Substitutions in a nanobody directed at a Bacteroidota polyhydroxyalkanoic acid system protein

Target sequence: MKVTIPHSHTKEEAVLRIKSLLTELKTKYADRIRNVQETWEGDRGNFSMSLGSFSASGIIDVHPSDVEVNIDLPFFASMFSKQISNLIEEEAKKVLS

Starting nanobody, numbered sequentially along the chain: DVQLVESGGGVVQPGGSLRLSCVASGYSSSFYIMGWYRQAPGKEREKVAHIFGNGSTDYADSAKGRFTISRDESKNTVYLQMNSLRPEDTAAYYCRALSRSDNSSYWGQGTLVTVSS

Structure prediction before any mutation:
């Protein structure tokens, strides 16, 4: 699943705002997700988490004019991928505004 | 609107310590992050440290191991404890807050730190 969100910030500012969003989401969904791992190498973030008995992972690439999110979902969750991508896009547009 | 007021700057010798404070007023608690930046003469403003809403922190390489950011939520105050200060730490230090309510950054007026023998 891939979501692309435009922004008009510097790459550094966009990274900061995305990290802030990830922190907010970890708190908001703390009762549904566990074992969240997040590492950054420059403008690329790698994350993984547990969703009940399943896991999800992804890559966040911050470019000069957009942010690209690639998420690897469990097969059963792919039926919700549109809902998940819409949520990610809405939240990311908000924090990058 | 949010207002940020820094304090605690001054002149210290190399190896000394200072504690900076930043008090936020206007709204009681709604920030994605608070943090410290600095600008040395002739240089660009640079990150020193951030503290996120969940208490996690992020440091510039130049600050790791010497500086500690912390927050007192009851007083809407963020601190920067600066230890083992060096002449290259001489700068104006600015508090920053990123508001959840309008997604804007707010900045303080700055507090001057001078490290010289």
């Amino acid at each position: 699943m891939k979501v692309t969100i435009p922004h008009s910030h510097t790459k550094e500012e966009a990274v900061l705002r995305i990290k802030s969003l990830l922190t907010e989401l970890k708190t908001k969904y703390a009762d549904r997700i566990r074992n969240v791992q997040e590492t950054w190498e420059g403008d690329r973030g790698n994350f993984s988490m547990s969703l009940g008995s399943f896991s999800a992972s992804g890559i966040i690439d911050v470019h000069p004019s957009d942010v690209e999110v690639n998420i690897d979902l469990p097969f059963f969750a792919s039926m919700f991928s549109k809902q998940i991508s819409n949520l990610i896009e809405e939240e990311a547009k908000k924090v990058l505004s | 609107d949010v207002q940020l007021v820094e304090s605690g700057g001054g002149v210290v010798q190399p190896g000394g310590s200072l504690r900076l404070s930043c008090v936020a007023s206007g709204y009681s608690s709604s920030f994605y992050i608070m943090g410290w930046y600095r600008q040395a003469p002739g240089k660009e403003r640079e990150k020193v440290a951030h503290i996120f809403g969940n208490g996690s922190t992020d440091y510039a390489d130049s600050a790791k191991g010497r500086f500690t950011i912390s927050r007192d939520e009851s007083k809407n105050t963020v601190y920067l404890q600066m230890n083992s200060l060096r002449p290259e730490d001489t700068a104006a230090y600015y508090c920053r807050a990123l508001s959840r309510s309008d997604n804007s950054s707010y900045w303080g007026q700055g507090t001057l730190v001078t490290v010289s023998s």

All structures and binding outcomes described here came from prediction, and none was measured.

1. The first candidate combined S56R, L98F and R100F, and its predicted binding was sharply reduced from that of the starting design, the initial baseline. In that design, binder R100 formed a salt bridge with target E24, L98 lay against target R17, and S56 only grazed target T23. The candidate could not be docked reliably. Phenylalanine cannot replace a charge pair, which makes R100F a reasonable suspect, although either of the other substitutions could have contributed.

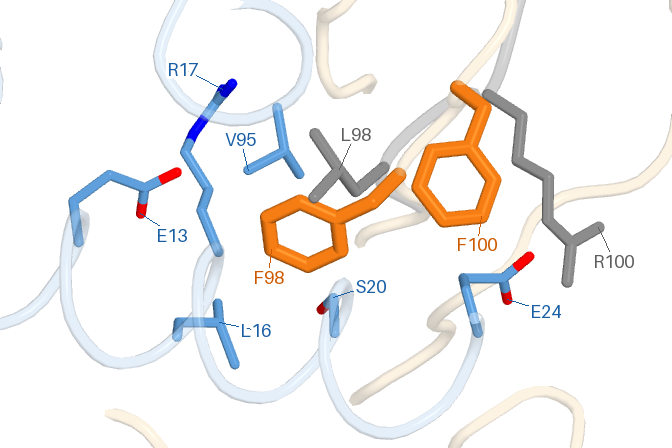
L98F and R100F are overlaid on the baseline pose near target E13, R17 and E24, with old side chains in gray, new ones in orange and target residues in blue. Throughout, dashed lines are the polar contacts of just the one model drawn; the description keeps to bonds found in a majority of the models.

2. With Y32W and S105R, predicted affinity fell steeply. Binder Y32, in CDR1, had rested against target S20, E24 and V95, while S105 sat at the fringe of target E13 and R17. No dependable binding geometry emerged. The larger indole may have fitted poorly, or the new arginine may have been repelled by target R17.

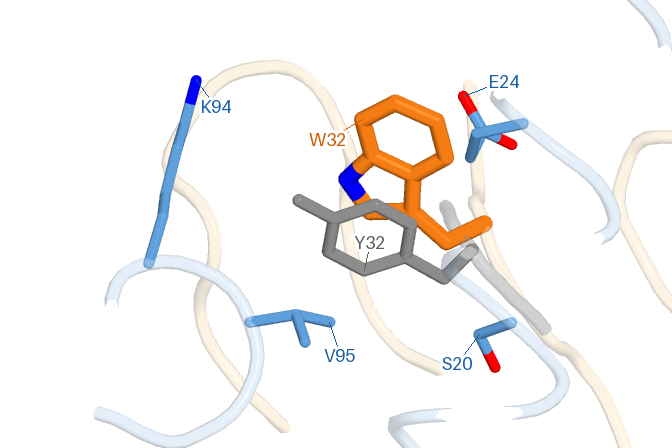
Y32W is superimposed on the baseline pose beside target S20, E24, K94 and V95.

3. Y32N together with R96L scored far below the baseline. Binder R96, in CDR3, had paired with target E13, despite lying near the like charge of target R17. Leucine would remove the repulsion and the salt bridge alike, and asparagine would cover less of the target than the ring of Y32 had. The model found no convincing complex, so these possible costs could not be separated.

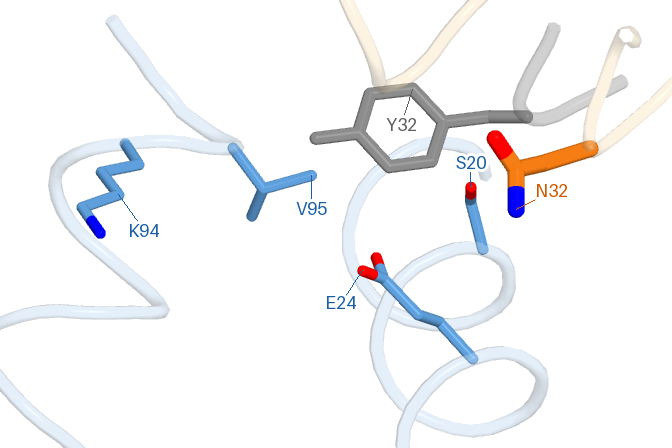
Position 32 is shown for Y32N, with target S20, E24, K94 and V95.

4. A candidate carrying F52L, N54D and D58T underperformed badly in silico. All three positions belong to CDR2. Binder F52 had stretched across target L16, K19, S20 and T23, with N54 against T23 and D58 just within reach of K19. The new placement was too uncertain to read. Leucine offers less flat surface to a helix than phenylalanine does, so lost packing was one plausible cause.

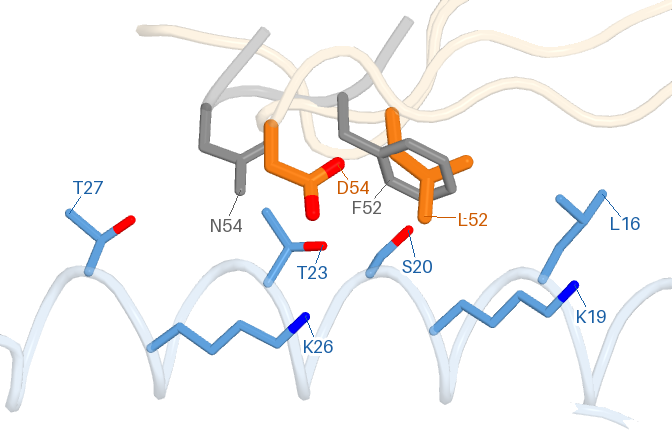
F52L and N54D appear alongside target L16, K19, S20 and T23.

5. F52S, N54H and R96W also reduced predicted binding by a wide margin, and left the orientation of the nanobody unresolved. Serine could hardly fill the space that binder F52 had occupied, and tryptophan had no charge to offer target E13 in place of R96. Histidine also added bulk where N54 had met target T23. Several contacts were thus disturbed at once.

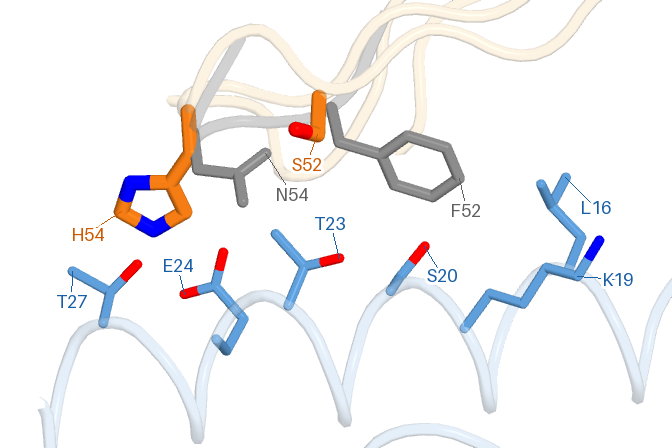
F52S and N54H are mapped onto the baseline pose, facing target L16, K19, S20 and T23.

6. Predicted binding was essentially unchanged by F52Y, S56D and R100K. Binder K100 kept the salt bridge to target E24, suggesting that either basic residue could serve there. Y52 still covered target K19, S20 and T23 but no longer reached L16, and D56 found a salt bridge with target K26. Elsewhere, binder R96 picked up target E12 and L16, while Y32 lost target V95, H50 lost target L16, and K47 came near the like charge of target K19. Gains and losses apparently canceled, and the starting design remained the baseline.

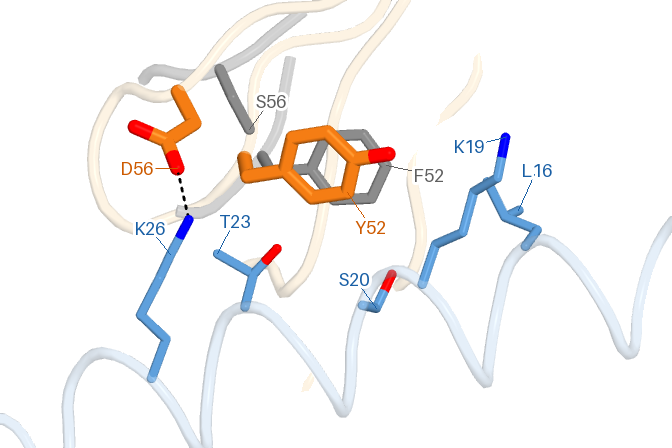
A close view shows F52Y and S56D with target L16, K19, S20, T23 and K26.

7. The pairing of Y32R with G53S improved predicted binding. Binder R32 gave up the tyrosine's contact with target S20, but kept the packing on E24 and V95 and added a salt bridge to E24. Arginine suits such a spot because its aliphatic stem can lie against valine while its charged tip meets a carboxylate. S53 brushed target T23 and E24, where glycine had made no lasting contact. The salt bridge seemed the likelier source of the gain, and both substitutions entered the new baseline.

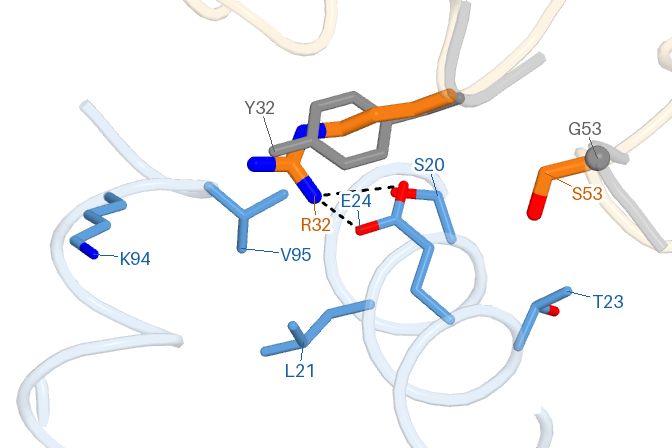
Y32R and G53S are drawn with target S20, T23, E24 and V95.

8. Predicted affinity dropped heavily with N54D, R100L and N103R, and no trustworthy arrangement of the chains was found. Leucine removed the salt bridge from binder position 100 to target E24, and aspartate put a charge where N54 had touched target T23. Binder N103 had hydrogen-bonded through its backbone to target R17, and also to the backbone of target K94. An arginine between those basic residues may have been unwelcome.

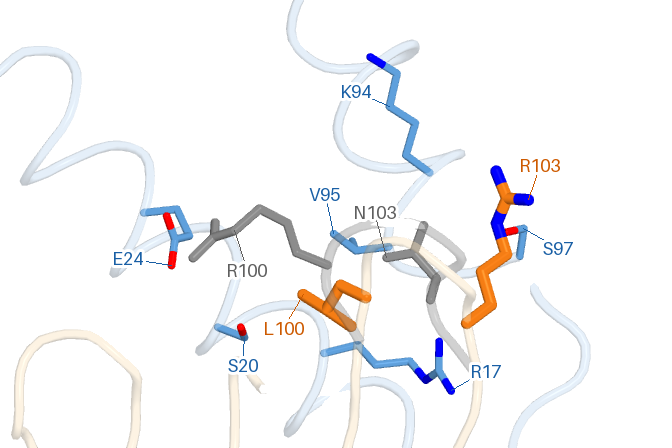
N103R and R100L are seen with target R17, E24, K94 and V95.

9. The combination of F52I, D58E and R96H scored well below the baseline, with no credible docking. Branched isoleucine replaced the binder ring that had covered target L16, K19 and S20. Histidine, shorter than arginine and mostly neutral, was unlikely to sustain the salt bridge to target E13. Binder D58 had no persistent contact in this baseline, and the effect of lengthening it could not be judged in such company.

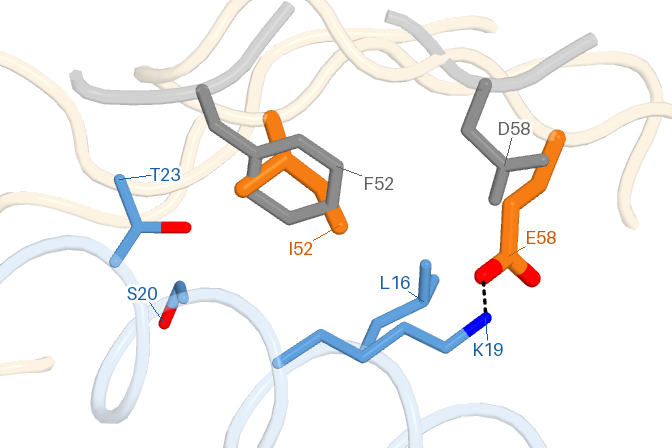
F52I and D58E are displayed next to target L16, K19, S20 and T23.

10. R32Y, H50K and F52L together caused a large fall in predicted affinity. Returning to tyrosine gave up the salt bridge from binder R32 to target E24. The other substitutions altered binder H50 and F52, both of which had leaned on target L16, and lysine's charge would be a poor match for that leucine. These explanations remained tentative because the complex was not modeled with confidence.

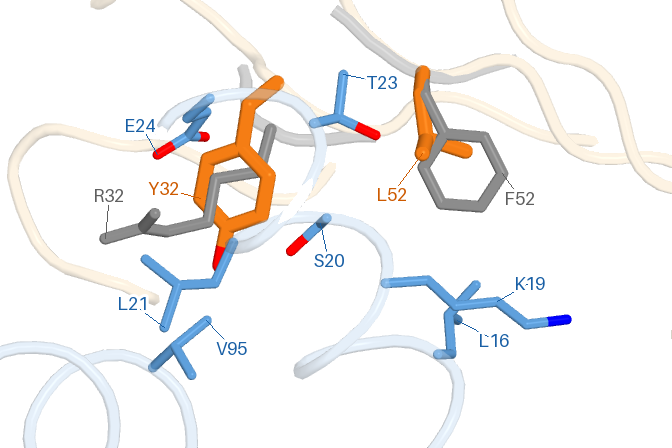
F52L and R32Y are laid over the baseline pose with target L16, K19, S20, E24 and V95.

11. Next came H50Y, F52L and S53A, which greatly reduced predicted binding. Here the contacts could be read. Binder Y50 met target L16 as histidine had, but L52 retained only target S20 and let go of L16 and K19. A53 lost the serine's faint contact with target T23 and E24. The shrunken footprint at position 52 was the most evident change, supporting the idea that a ring was needed to span this helix face.

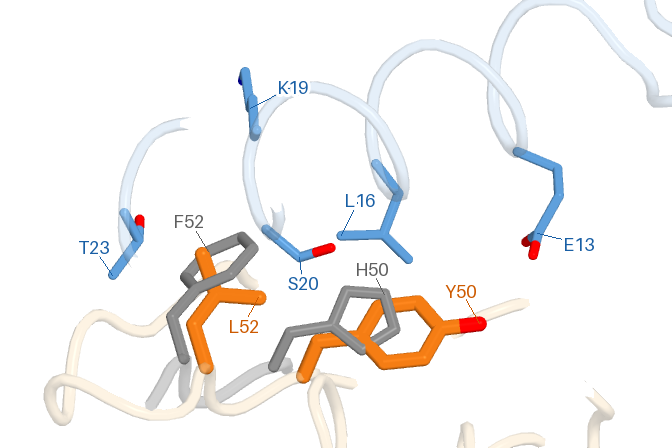
The view covers F52L and H50Y, with target E13, L16, K19, S20 and T23.

12. A candidate with S28T and R32Y underperformed the baseline in silico. Binder position 28 stayed clear of the target as either residue. Y32 recovered the packing on target S20 and kept E24 and V95, but the salt bridge was gone, and a new hydrogen bond from binder S53 to target E24 did not make up for it. Since the other substitution lay outside the interface, this was good evidence that the charge at position 32 mattered.

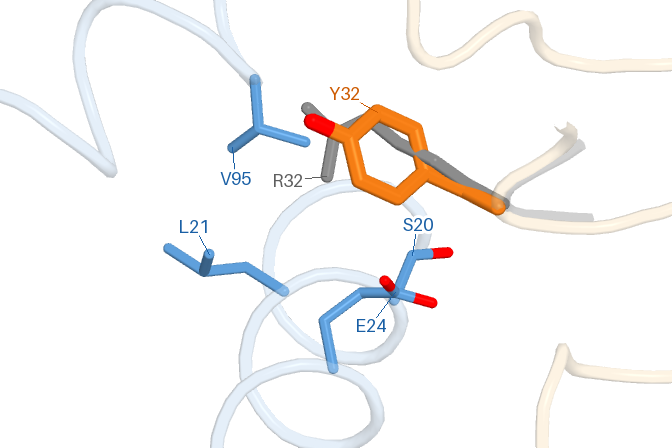
R32Y is pictured among target S20, L21, E24 and V95.

13. F52Y with N54R scored far below the baseline and yielded no reliable model of the complex. Tyrosine at binder position 52 had been tolerated in candidate 6, which cast suspicion on the long, charged arginine replacing N54 against target T23. The background differed, however, and D56 might have masked a cost of the tyrosine in that earlier candidate.

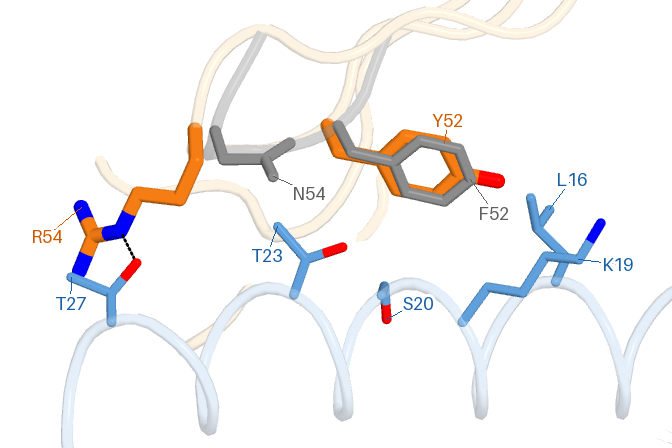
F52Y and N54R are shown opposite target K19, S20, T23 and T27.

14. Predicted binding was severely reduced by R32I and D58N, and the nanobody's position became uncertain. Binder D58 had held no regular contact, whereas R32 had both packed against target E24 and V95 and paired with the E24 carboxylate. Isoleucine is hydrophobic enough for a valine neighbor but lacks arginine's reach and charge, so it was the more probable cause.

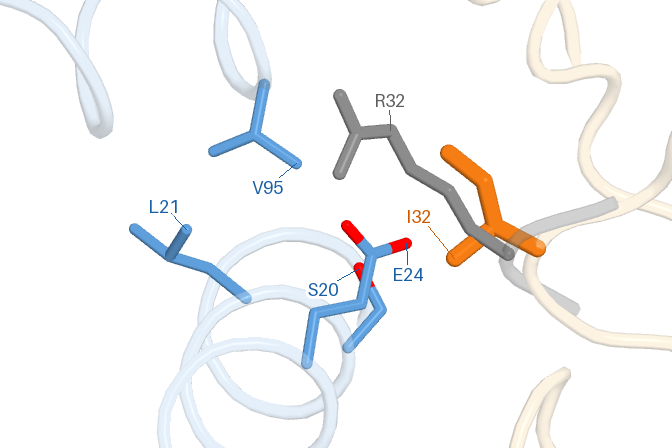
R32I is viewed against target S20, L21, E24 and V95.

15. With I33F, D58E and S104K, predicted affinity rose. Binder E58, one methylene longer than aspartate, now lay along target K19 and formed a salt bridge with it. F33 kept the isoleucine's contact with target L16 but not with S20, and position 104 remained off the target. The new charge pair was the clearest explanation, though the aromatic ring may also have helped. All three substitutions were carried into the baseline.

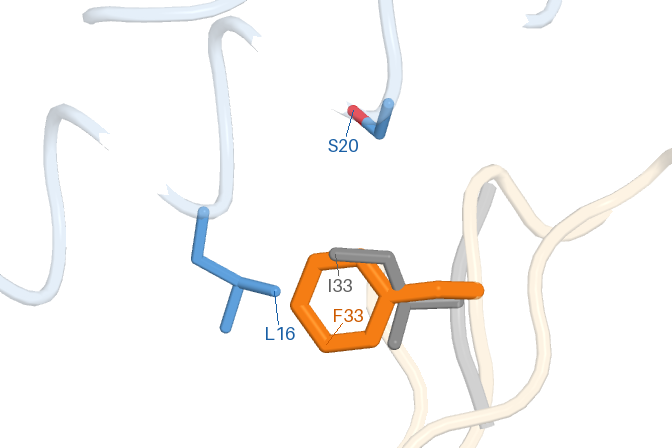
I33F is shown with target L16 and S20.

16. The candidate bearing S56D, E58N and N103S scored below the new baseline. Binder N58 lost the salt bridge and kept only a glancing contact with target K19. D56 made no sustained contact, so the pairing with target K26 from candidate 6 did not recur. S103 preserved the asparagine's hydrogen bonds to target R17 and K94, which pointed to the lost charge at position 58 as the main cost.

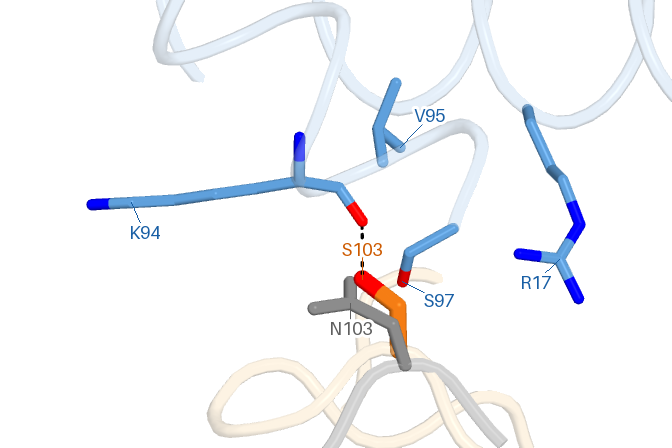
N103S appears with target R17, K94, V95 and S97.

17. E58Q and N103W lowered predicted affinity steeply. Binder Q58 still lay along target K19 but could not form the salt bridge. W103 packed against target K94 and V95, at the expense of the hydrogen bonds to R17 and K94. Binder R32 also lost target V95, while F33 gained target S20. The drop exceeded that of the previous candidate, which had also neutralized position 58, suggesting an additional penalty for bulk at position 103.

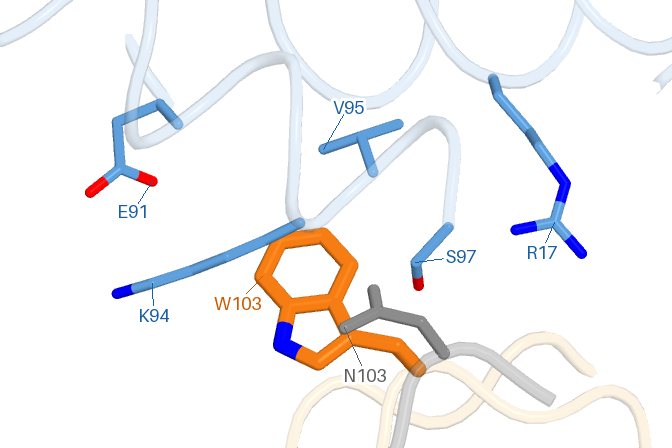
N103W is drawn among target R17, E91, K94, V95 and S97.

18. Predicted binding was reduced when S53N was combined with N54S. Binder S54 still met target T23, while N53 lost the light contact that serine had made with target T23 and E24. Such small differences did not readily explain the result, although the shape of the CDR2 turn may have been affected.

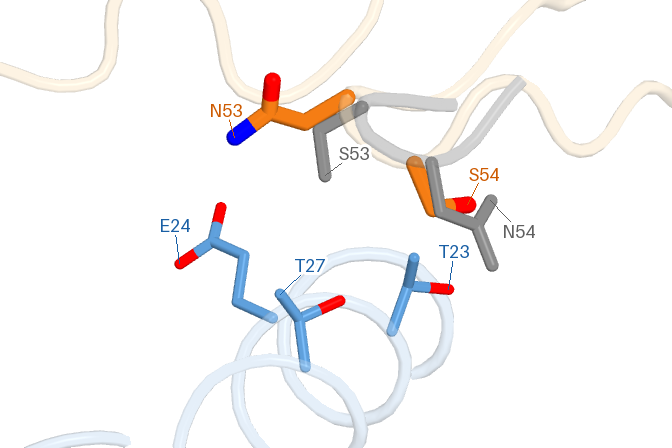
N54S and S53N are seen beside target T23, E24 and T27.

19. N54V with L98I underperformed the baseline in silico. Binder V54 extended its packing from target T23 to E24, and I98 touched target L16 as well as R17. Binder R96 gained a salt bridge with target E12 and escaped the like charge of R17, while N103 added hydrogen bonds to target R17 and the S97 backbone. Against this, binder R32 lost its packing on target E24. The contacts did not account well for the decline.

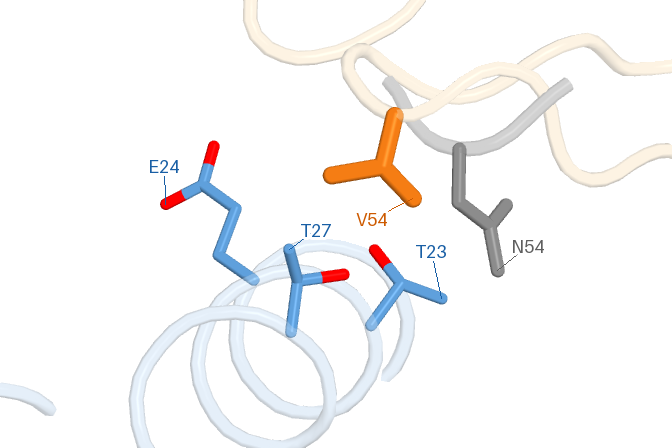
N54V is displayed with target T23, E24 and T27.

The best design overall was candidate 15, which carried Y32R, I33F, G53S, D58E and S104K. It had a confidently modeled interface, and its predicted binding was far better than that of the starting nanobody.

Final sequence: DVQLVESGGGVVQPGGSLRLSCVASGYSSSFRFMGWYRQAPGKEREKVAHIFSNGSTEYADSAKGRFTISRDESKNTVYLQMNSLRPEDTAAYYCRALSRSDNKSYWGQGTLVTVSS

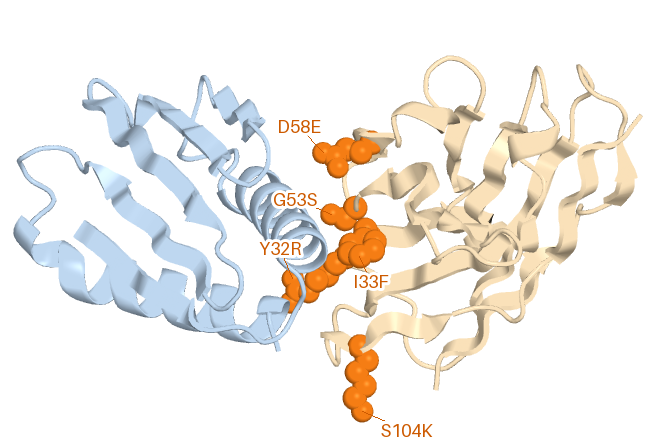
The whole final complex is shown with the target in pale blue, the binder in pale orange and the side chains that differ from the start as orange spheres.

The predictions favored a binder that covers the target helix from E13 to E24, with rings over its uncharged patches and complementary charges around them. On the binder, this meant arginine at 32 to reach target E24 and V95, arginine or lysine at 100 for E24, arginine at 96 for E13, and glutamate at 58 for K19. Phenylalanine at 52 best spanned target L16, K19, S20 and T23, with binder F33 and H50 also covering L16 and binder L98 resting on target R17. Compact polar residues were preferred at the edges: serine at 53, asparagine at 54, and asparagine or possibly serine at 103, where hydrogen bonds reached target R17 and K94.

The predictions disfavored removing the charge at binder positions 32, 58, 96 or 100, replacing the ring at 52 with a smaller or aliphatic side chain, and putting a large residue at 103. Extra contacts alone did not ensure better predicted binding. Because every candidate combined substitutions, these preferences remain inferences, with the strongest support for the arginine at position 32.